# Mutating a minibinder against an HMA domain-containing protein

The target was an HMA domain-containing protein from unclassified Candidatus Micrarchaeota.

Target sequence, possibly a single domain: MKKKVGIIGMTCHSCETLLTEAALEVKGVSSARADAKKGVLEVEVENAAALRNVFKAVEESGYSVKGVE

Starting binder: SRKERKAFEKLHEVKRVAQSKLSNEEKIKRIKKIQREMMGIRPESPKFLRFIKRHFGVLGRTVKNGEDAMPFLNSMEPAMKNIVQ

Predicted structure:
Amino acid sequence: MKKKVGIIGMTCHSCETLLTEAALEVKGVSSARADAKKGVLEVEVENAAALRNVFKAVEESGYSVKGVE
Amino acid sequence: SRKERKAFEKLHEVKRVAQSKLSNEEKIKRIKKIQREMMGIRPESPKFLRFIKRHFGVLGRTVKNGEDAMPFLNSMEPAMKNIVQ
């Protein structure tokens, strides 16, 4: 299932790289793309548990989740 | 806290290296040294160690590619307050 995770504090290309790589390390994530212009991390996750672990990975990287579509 | 102060001192040291006139190779060498020092601030915390390794991995590639590291380093500041605790 495809999700758009709203991110607070993602302001640069290296920030996009950090969050993309952090999300891809989460089990059950098949694709990830961070977009600083939109302030979103787009992920493809197999289930809700994988999505919750994406939120955890974002927070542990020092960013905040502000919503999900 | 003392750990928070040490972490911010190391981050400021990284910023000075990133803005220096050193070659990218020498910048990376000094940044790796600072990474080891920062990992020593909370060596018992897997969360802190993972944070440092992830950020310094991206930082090293940013510097190697000749990209401006300052926006990335500035984004680290608020995050580091929470992680170093």
């Amino acid at each position: 299932m495809k999700k758009k995770v709203g991110i607070i504090g993602m302001t640069c290309h290296s920030c996009e790289t950090l969050l993309t790589e952090a999300a891809l390390e989460v089990k059950g994530v098949s694709s990830a793309r961070a977009d600083a212009k939109k302030g979103v991390l787009e992920v493809e996750v197999e289930n809700a548990a994988a999505l919750r672990n994406v939120f955890k990975a974002v927070e542990e990287s020092g960013y905040s989740v502000k919503g999900v579509e | 806290s003392r750990k928070e102060r040490k972490a911010f001192e190391k981050l400021h040291e990284v910023k000075r290296v990133a803005q220096s006139k050193l070659s990218n190779e020498e910048k990376i060498k000094r940044i790796k040294k600072i990474q080891r020092e920062m990992m020593g601030i909370r060596p018992e915390s897997p969360k802190f160690l993972r944070f440092i390794k992830r950020h310094f991995g991206v930082l090293g590639r940013t510097v190697k590619n000749g990209e401006d590291a300052m926006p990335f380093l500035n984004s680290m500041e608020p995050a580091m307050k929470n992680i170093v605790q």

All structures and binding effects described here were computed, and only experiments could confirm them.

## Step 1: Phe51 and Glu67

Asparagine in place of the binder's Phe51 and arginine in place of its Glu67 left predicted binding about unchanged. Phe51 had rested against target Ser61, which the smaller asparagine only grazed, while Arg67 settled against target His13. Loss and gain may have cancelled. The starting design remained the current lead.

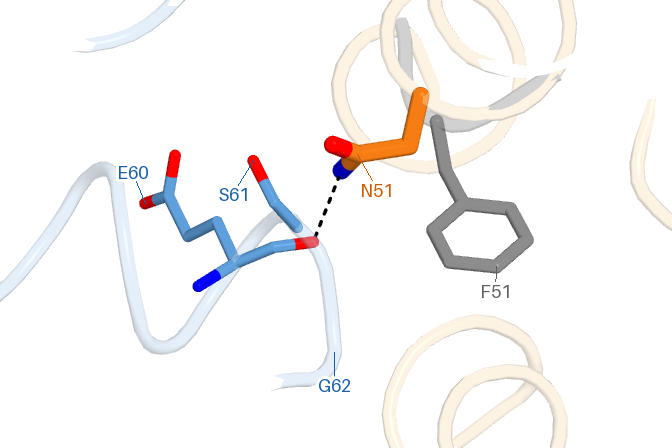
Asparagine in place of Phe51 near target Glu60 and Ser61, with the old side chain gray, the new one orange and target residues blue. The close-ups each come from a single predicted structure, whose polar contacts are dashed; the text counts only contacts that most of the models share.

## Step 2: Glu67, Ser75 and Ile83

With tyrosine in place of Glu67, aspartate in place of Ser75 and leucine in place of Ile83, the model rated binding far less likely. Ser75 had hydrogen-bonded to target Tyr63; Asp75 instead bonded to target Thr11 and lay against target Cys15. The other mutations made little contact, so burying a charge may have been the cost.

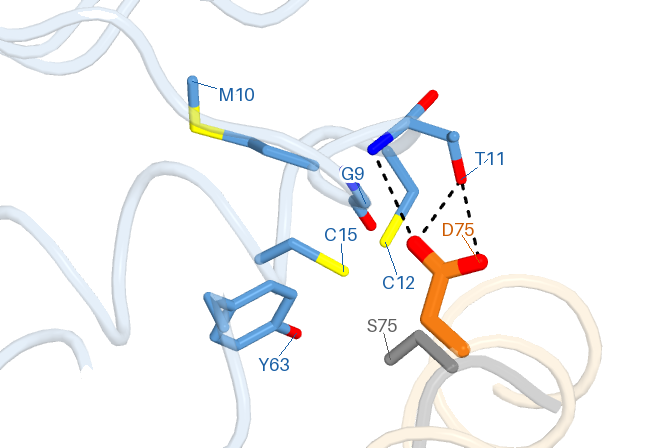
Aspartate in place of Ser75, with target Thr11, Cys15 and Tyr63.

## Step 3: Phe51, Arg54 and Glu67

Glutamate in place of Phe51, phenylalanine in place of Arg54 and serine in place of Glu67 made binding far less likely, by the model. The variant could not be placed reliably on the target. It lacked the arginine that had formed a salt bridge with target Glu25, and Glu51 might have repelled target Glu60.

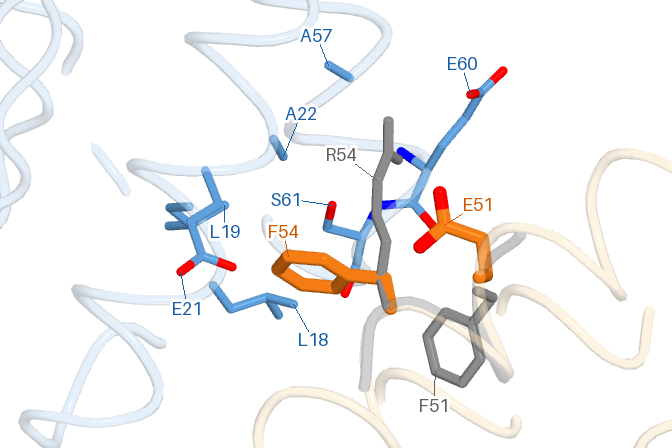
Phenylalanine in place of Arg54 and glutamate in place of Phe51, overlaid on the earlier pose near target Ala22, Glu60 and Ser61.

## Step 4: His55, Arg61 and Ile83

Asparagine in place of both His55 and Arg61, with threonine in place of Ile83, sharply lowered the predicted chance of binding. Asn55 still touched target Leu18 but lost histidine's packing and backbone hydrogen bond with target Ser61. Short, neutral Asn61 gave up the salt bridge to target Glu21, while position 83 stayed peripheral. Either loss could have contributed.

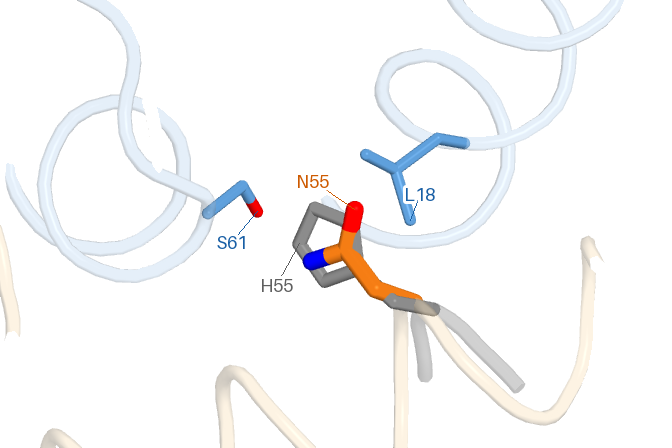
Asparagine in place of His55, beside target Leu18 and Ser61.

## Step 5: His55 and Val58

A variant with leucine in place of His55 and asparagine in place of Val58 was far less likely to bind, by the model, and had no dependable docked structure. Both original residues had leaned on target Leu18. Polar asparagine probably suited that hydrophobic side chain poorly, and leucine could not mimic histidine's flat, polar ring.

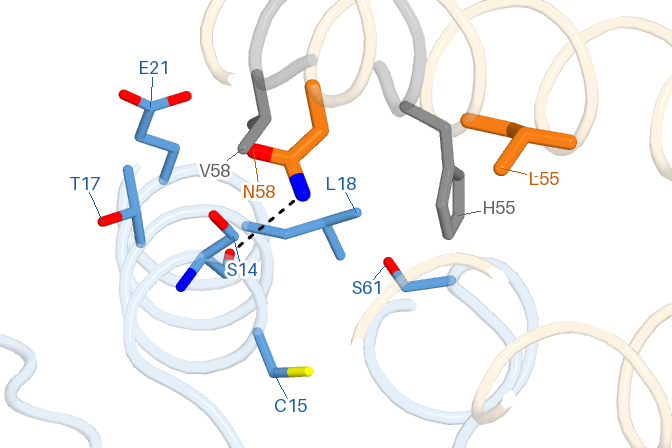
Asparagine in place of Val58 and leucine in place of His55, with target Ser14, Leu18 and Ser61.

## Step 6: Arg61 and Phe72

Histidine in place of Arg61 and tyrosine in place of Phe72 cut the modelled likelihood of binding steeply. Phe72 had nestled among target Cys12, Ser14, Cys15 and Leu18; of these, tyrosine kept only Ser14, perhaps because its hydroxyl did not fit. The salt bridge to target Glu21 also vanished, although binder Ile83 gained contact with target Gly62.

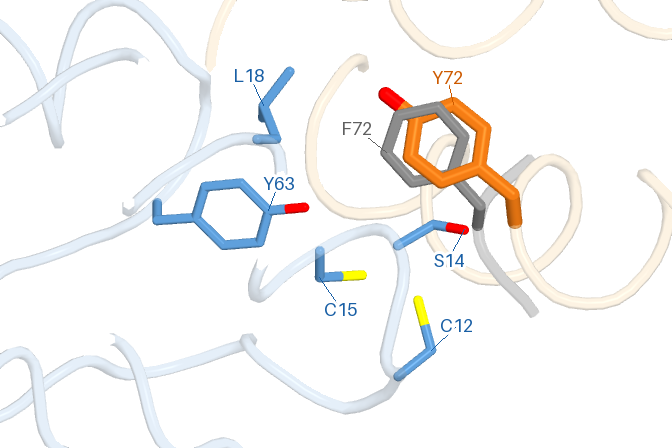
Tyrosine in place of Phe72, with target Cys12, Ser14, Cys15 and Leu18.

## Step 7: Ser45 and Lys64

Aspartate in place of Ser45 and alanine in place of Lys64 made the design more likely to bind, by the model, and it became the current lead. Neither position held the target steadily, before or after. Binder Ile83 came to rest on target Gly62, but that had also happened in step 6, so the contacts offered no clear explanation.

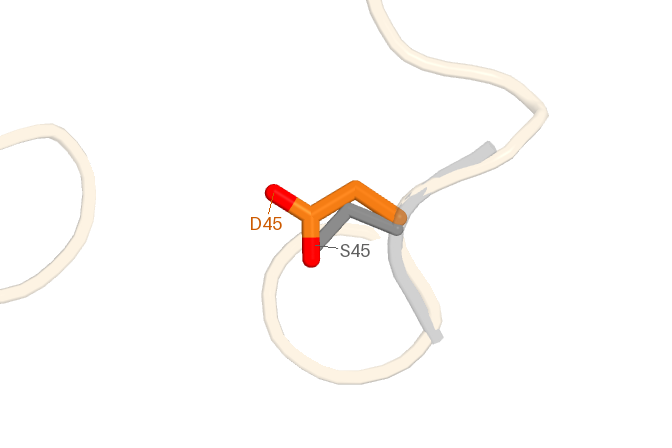
Aspartate in place of Ser45, with no target residue near enough to draw.

## Step 8: Met39 and Arg54

With leucine in place of Met39 and lysine in place of Arg54, the predicted chance of binding rose, and both mutations joined the current lead. Lysine preserved the salt bridge to target Glu25 and the contact with target Leu18, but no longer reached target Ala22. Position 39, in helix 2, stayed outside the interface. The source of the gain was unclear.

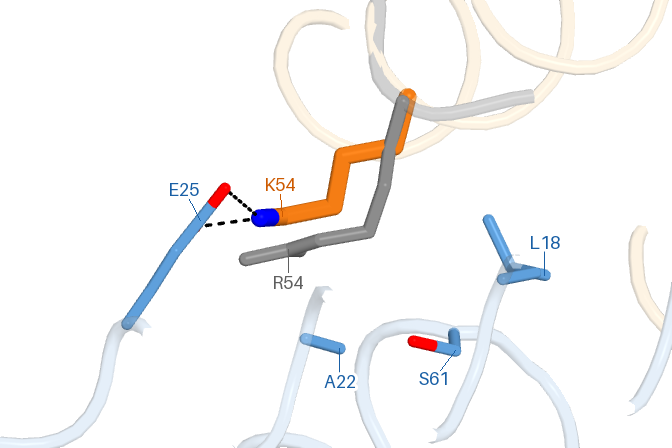
Lysine in place of Arg54, near target Leu18, Ala22 and Glu25.

## Step 9: Phe51, Lys54 and Ala79

Asparagine in place of Phe51, leucine in place of Lys54 and histidine in place of Ala79 left binding far less likely in the model. Leu54 covered target Leu18 and Ala22 but could not pair with target Glu25. Asn51 and His79 hydrogen-bonded to the backbone of target Glu60, and binder Lys47 paired with its charge.

In helix 4, however, Ser75 lost its bond to target Tyr63, Asn82 its bond to target Gly62, and Ile83 its contact with target Glu60. The bulkier His79 may have displaced that helix.

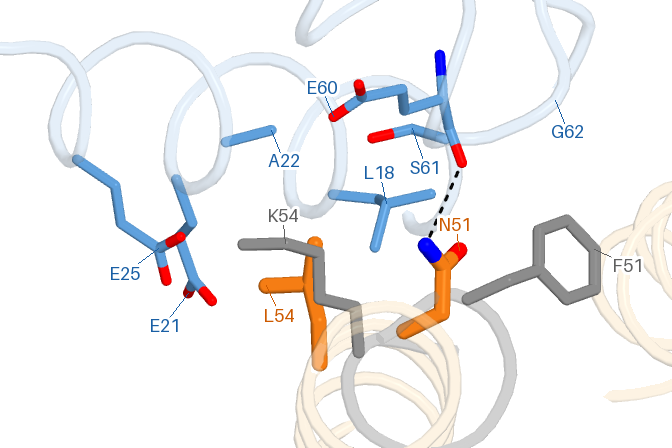
Leucine in place of Lys54 and asparagine in place of Phe51, with target Leu18, Glu25 and Glu60.

## Step 10: Phe51, Glu67 and Asn82

Given threonine in place of Phe51, leucine in place of Glu67 and histidine in place of Asn82, the model judged binding much less likely. Thr51 lost contact with target Ser61, His82 lost the backbone bond to target Gly62, and binder Ile83 came away from target Glu60 and Gly62. Leu67 made no lasting contact. The edge around target Gly62 had apparently loosened.

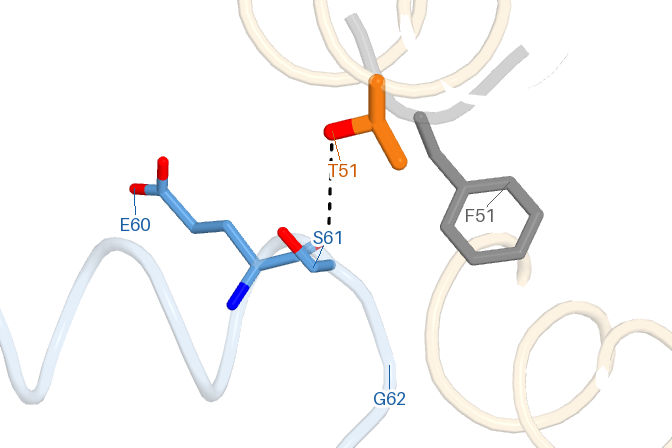
Threonine in place of Phe51, near target Glu60, Ser61 and Gly62.

## Step 11: His55, Phe72 and Ala79

Phenylalanine in place of His55, tyrosine in place of Phe72 and leucine in place of Ala79 greatly reduced the computed likelihood of binding. No trustworthy arrangement of the complex emerged. Each mutation enlarged a side chain already touching target Leu18 or Gly62, so crowding was plausible, though none could be singled out.

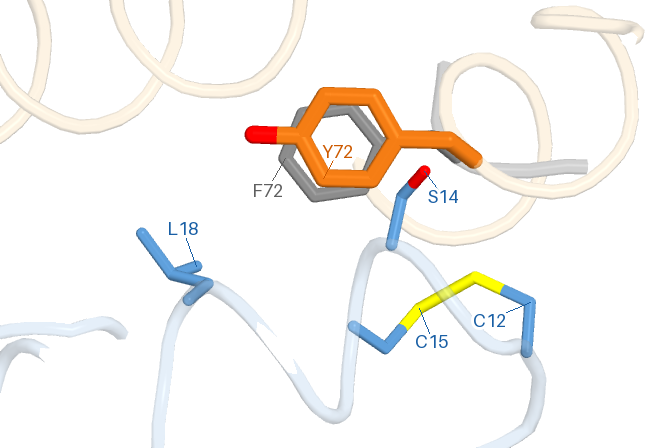
Tyrosine in place of Phe72, shown with target Cys12, Ser14, Cys15 and Leu18.

## Step 12: Phe51 and Ile83

Tyrosine in place of Phe51 and valine in place of Ile83 produced a design far less likely to bind, by the model. Tyr51 still lay against target Ser61, whereas the shorter Val83 merely brushed target Glu60 and Gly62. Reduced reach or the added hydroxyl may have mattered, but these modest changes hardly explained so large a drop.

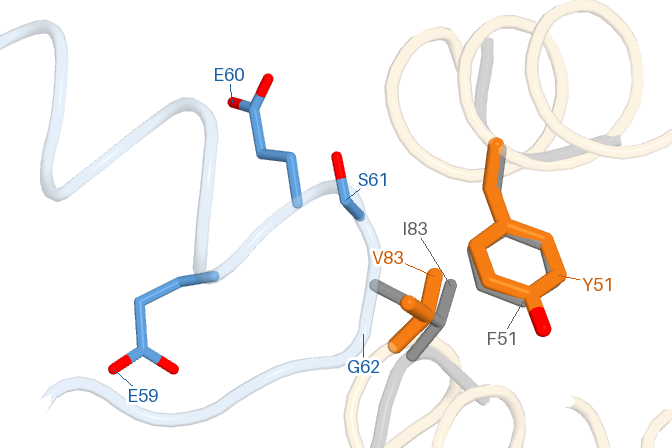
Valine in place of Ile83 and tyrosine in place of Phe51, beside target Glu60, Ser61 and Gly62.

## Step 13: Lys54 and Lys81

Arginine in place of both Lys54 and Lys81 left the design about as likely to bind, by the model, and the current lead stood. Arg54 regained target Ala22 while keeping the salt bridge to target Glu25; position 81 did not engage the target. Either positive side chain seemed able to serve at position 54.

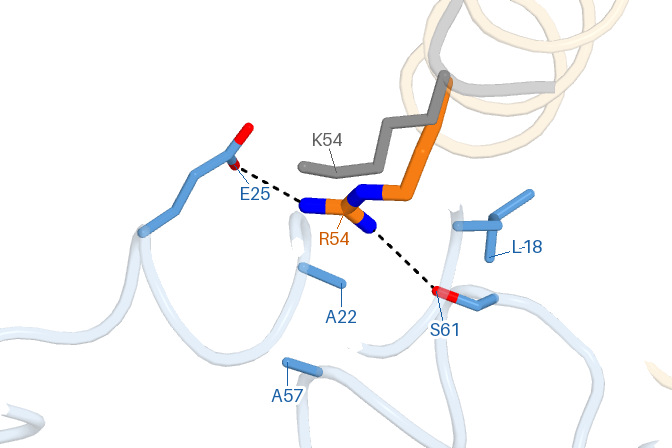
Arginine in place of Lys54, near target Leu18, Ala22 and Glu25.

## Step 14: Pro71 and Asn82

With aspartate in place of Pro71 and lysine in place of Asn82, binding was predicted to be less likely. Position 71 still only skimmed target Cys12. Lys82 traded the hydrogen bond with target Gly62 for bonds to target Ser64 and the backbone of target Tyr63, while binder Ser75 lost its bond to that tyrosine. The longer side chain may have shifted helix 4.

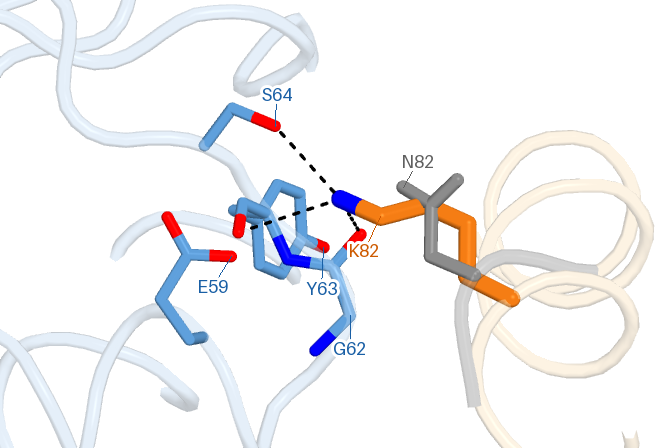
Lysine in place of Asn82, with target Gly62, Tyr63 and Ser64.

## Step 15: Asn24, Lys54 and Ala79

Proline in place of Asn24, arginine in place of Lys54 and asparagine in place of Ala79 made little difference to the modelled chance of binding and were not kept. Pro24 lay outside the interface, and Arg54 again reached target Ala22. Asn79 hydrogen-bonded to target Tyr63, perhaps compensating as binder Ser75 lost its bond there and binder His55 lost its bond to target Ser61.

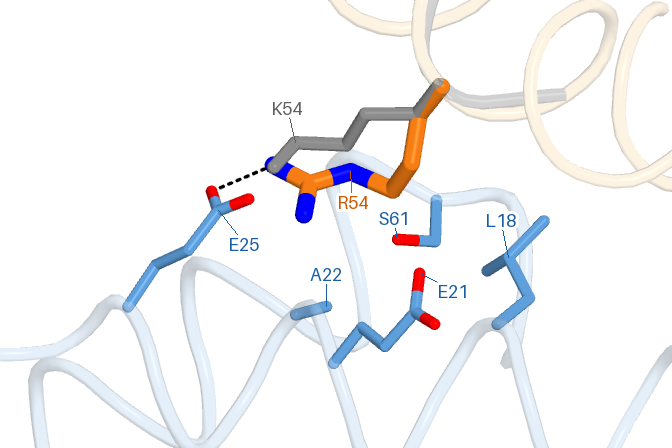
Arginine in place of Lys54, with target Leu18, Glu21, Ala22 and Glu25.

## Step 16: Glu4, Lys47 and Gly60

Threonine in place of Glu4, arginine in place of Lys47 and leucine in place of Gly60 made binding more likely, by the model, and this variant became the current lead. Lys47 had touched target Glu60, but none of the new residues contacted the target consistently. Leucine favors helices more than glycine does and might have steadied helix 3; the contacts themselves did not explain the gain.

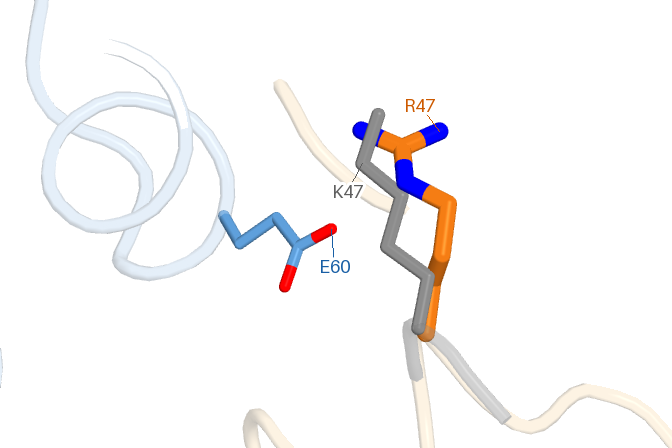
Arginine in place of Lys47, with target Glu60.

## Step 17: Arg50, Lys54 and Val58

Lysine in place of Arg50, arginine in place of Lys54 and alanine in place of Val58 brought a large fall in the predicted likelihood of binding. The salt bridges to target Glu60 and Glu25 survived, and Arg54 added contacts, including hydrogen bonds to target Ala57 and Ser61. Binder His55 met target Tyr63 as binder Ser75 lost its bond there. Ala58 kept target Leu18 but lost target Ser14 and Thr17, suggesting that alanine left a gap.

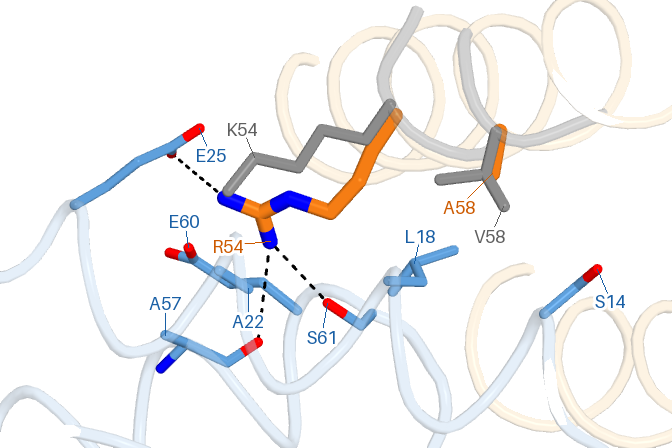
Arginine in place of Lys54 and alanine in place of Val58, with target Ser14, Leu18, Glu25 and Ser61.

## The best design

The design from step 16 was best overall and, by the model, far more likely to bind than the starting binder. It carried Thr4, Leu39, Asp45, Arg47, Lys54, Leu60 and Ala64, from steps 7, 8 and 16.

Final binder: SRKTRKAFEKLHEVKRVAQSKLSNEEKIKRIKKIQREMLGIRPEDPRFLRFIKKHFGVLLRTVANGEDAMPFLNSMEPAMKNIVQ

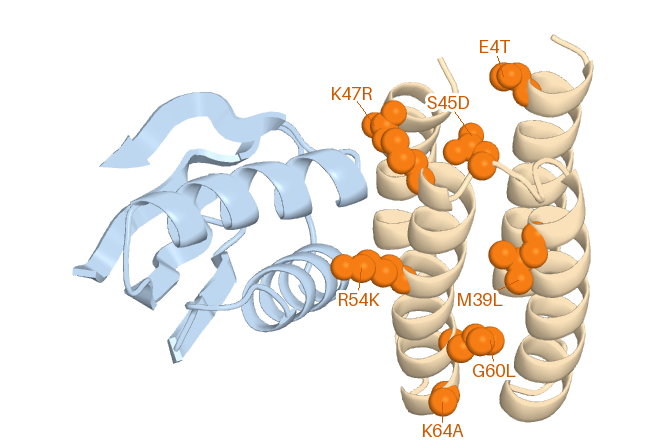
The final complex, with the target pale blue, the binder pale orange and side chains that differ from the start as orange spheres.

## What this target wants from a binder

The predictions favored a snug center on binder helices 3 and 4: a hydrophobic ring at Phe72, a branched hydrophobic side chain at Val58 and a polar ring at His55, all against target Leu18. Around it, positive side chains at binder positions 50, 54 and 61 paired with target Glu60, Glu25 and Glu21, respectively.

Small polar binder residues Thr62, Ser75 and Asn82 supplied hydrogen bonds to target Ser14, Tyr63 and Gly62. Binder Phe51, Ala79 and Ile83 covered the target from Glu60 to Gly62, although asparagine was tolerated at 51 or 79 in some combinations.

Because mutations always came in groups, individual effects remained inferences. The predictions disfavored designs that put tyrosine at 72, replaced His55, made 58 smaller or polar, removed the charge at 54 or 61, or enlarged 82. They favored keeping the interface chemistry intact while varying positions outside it.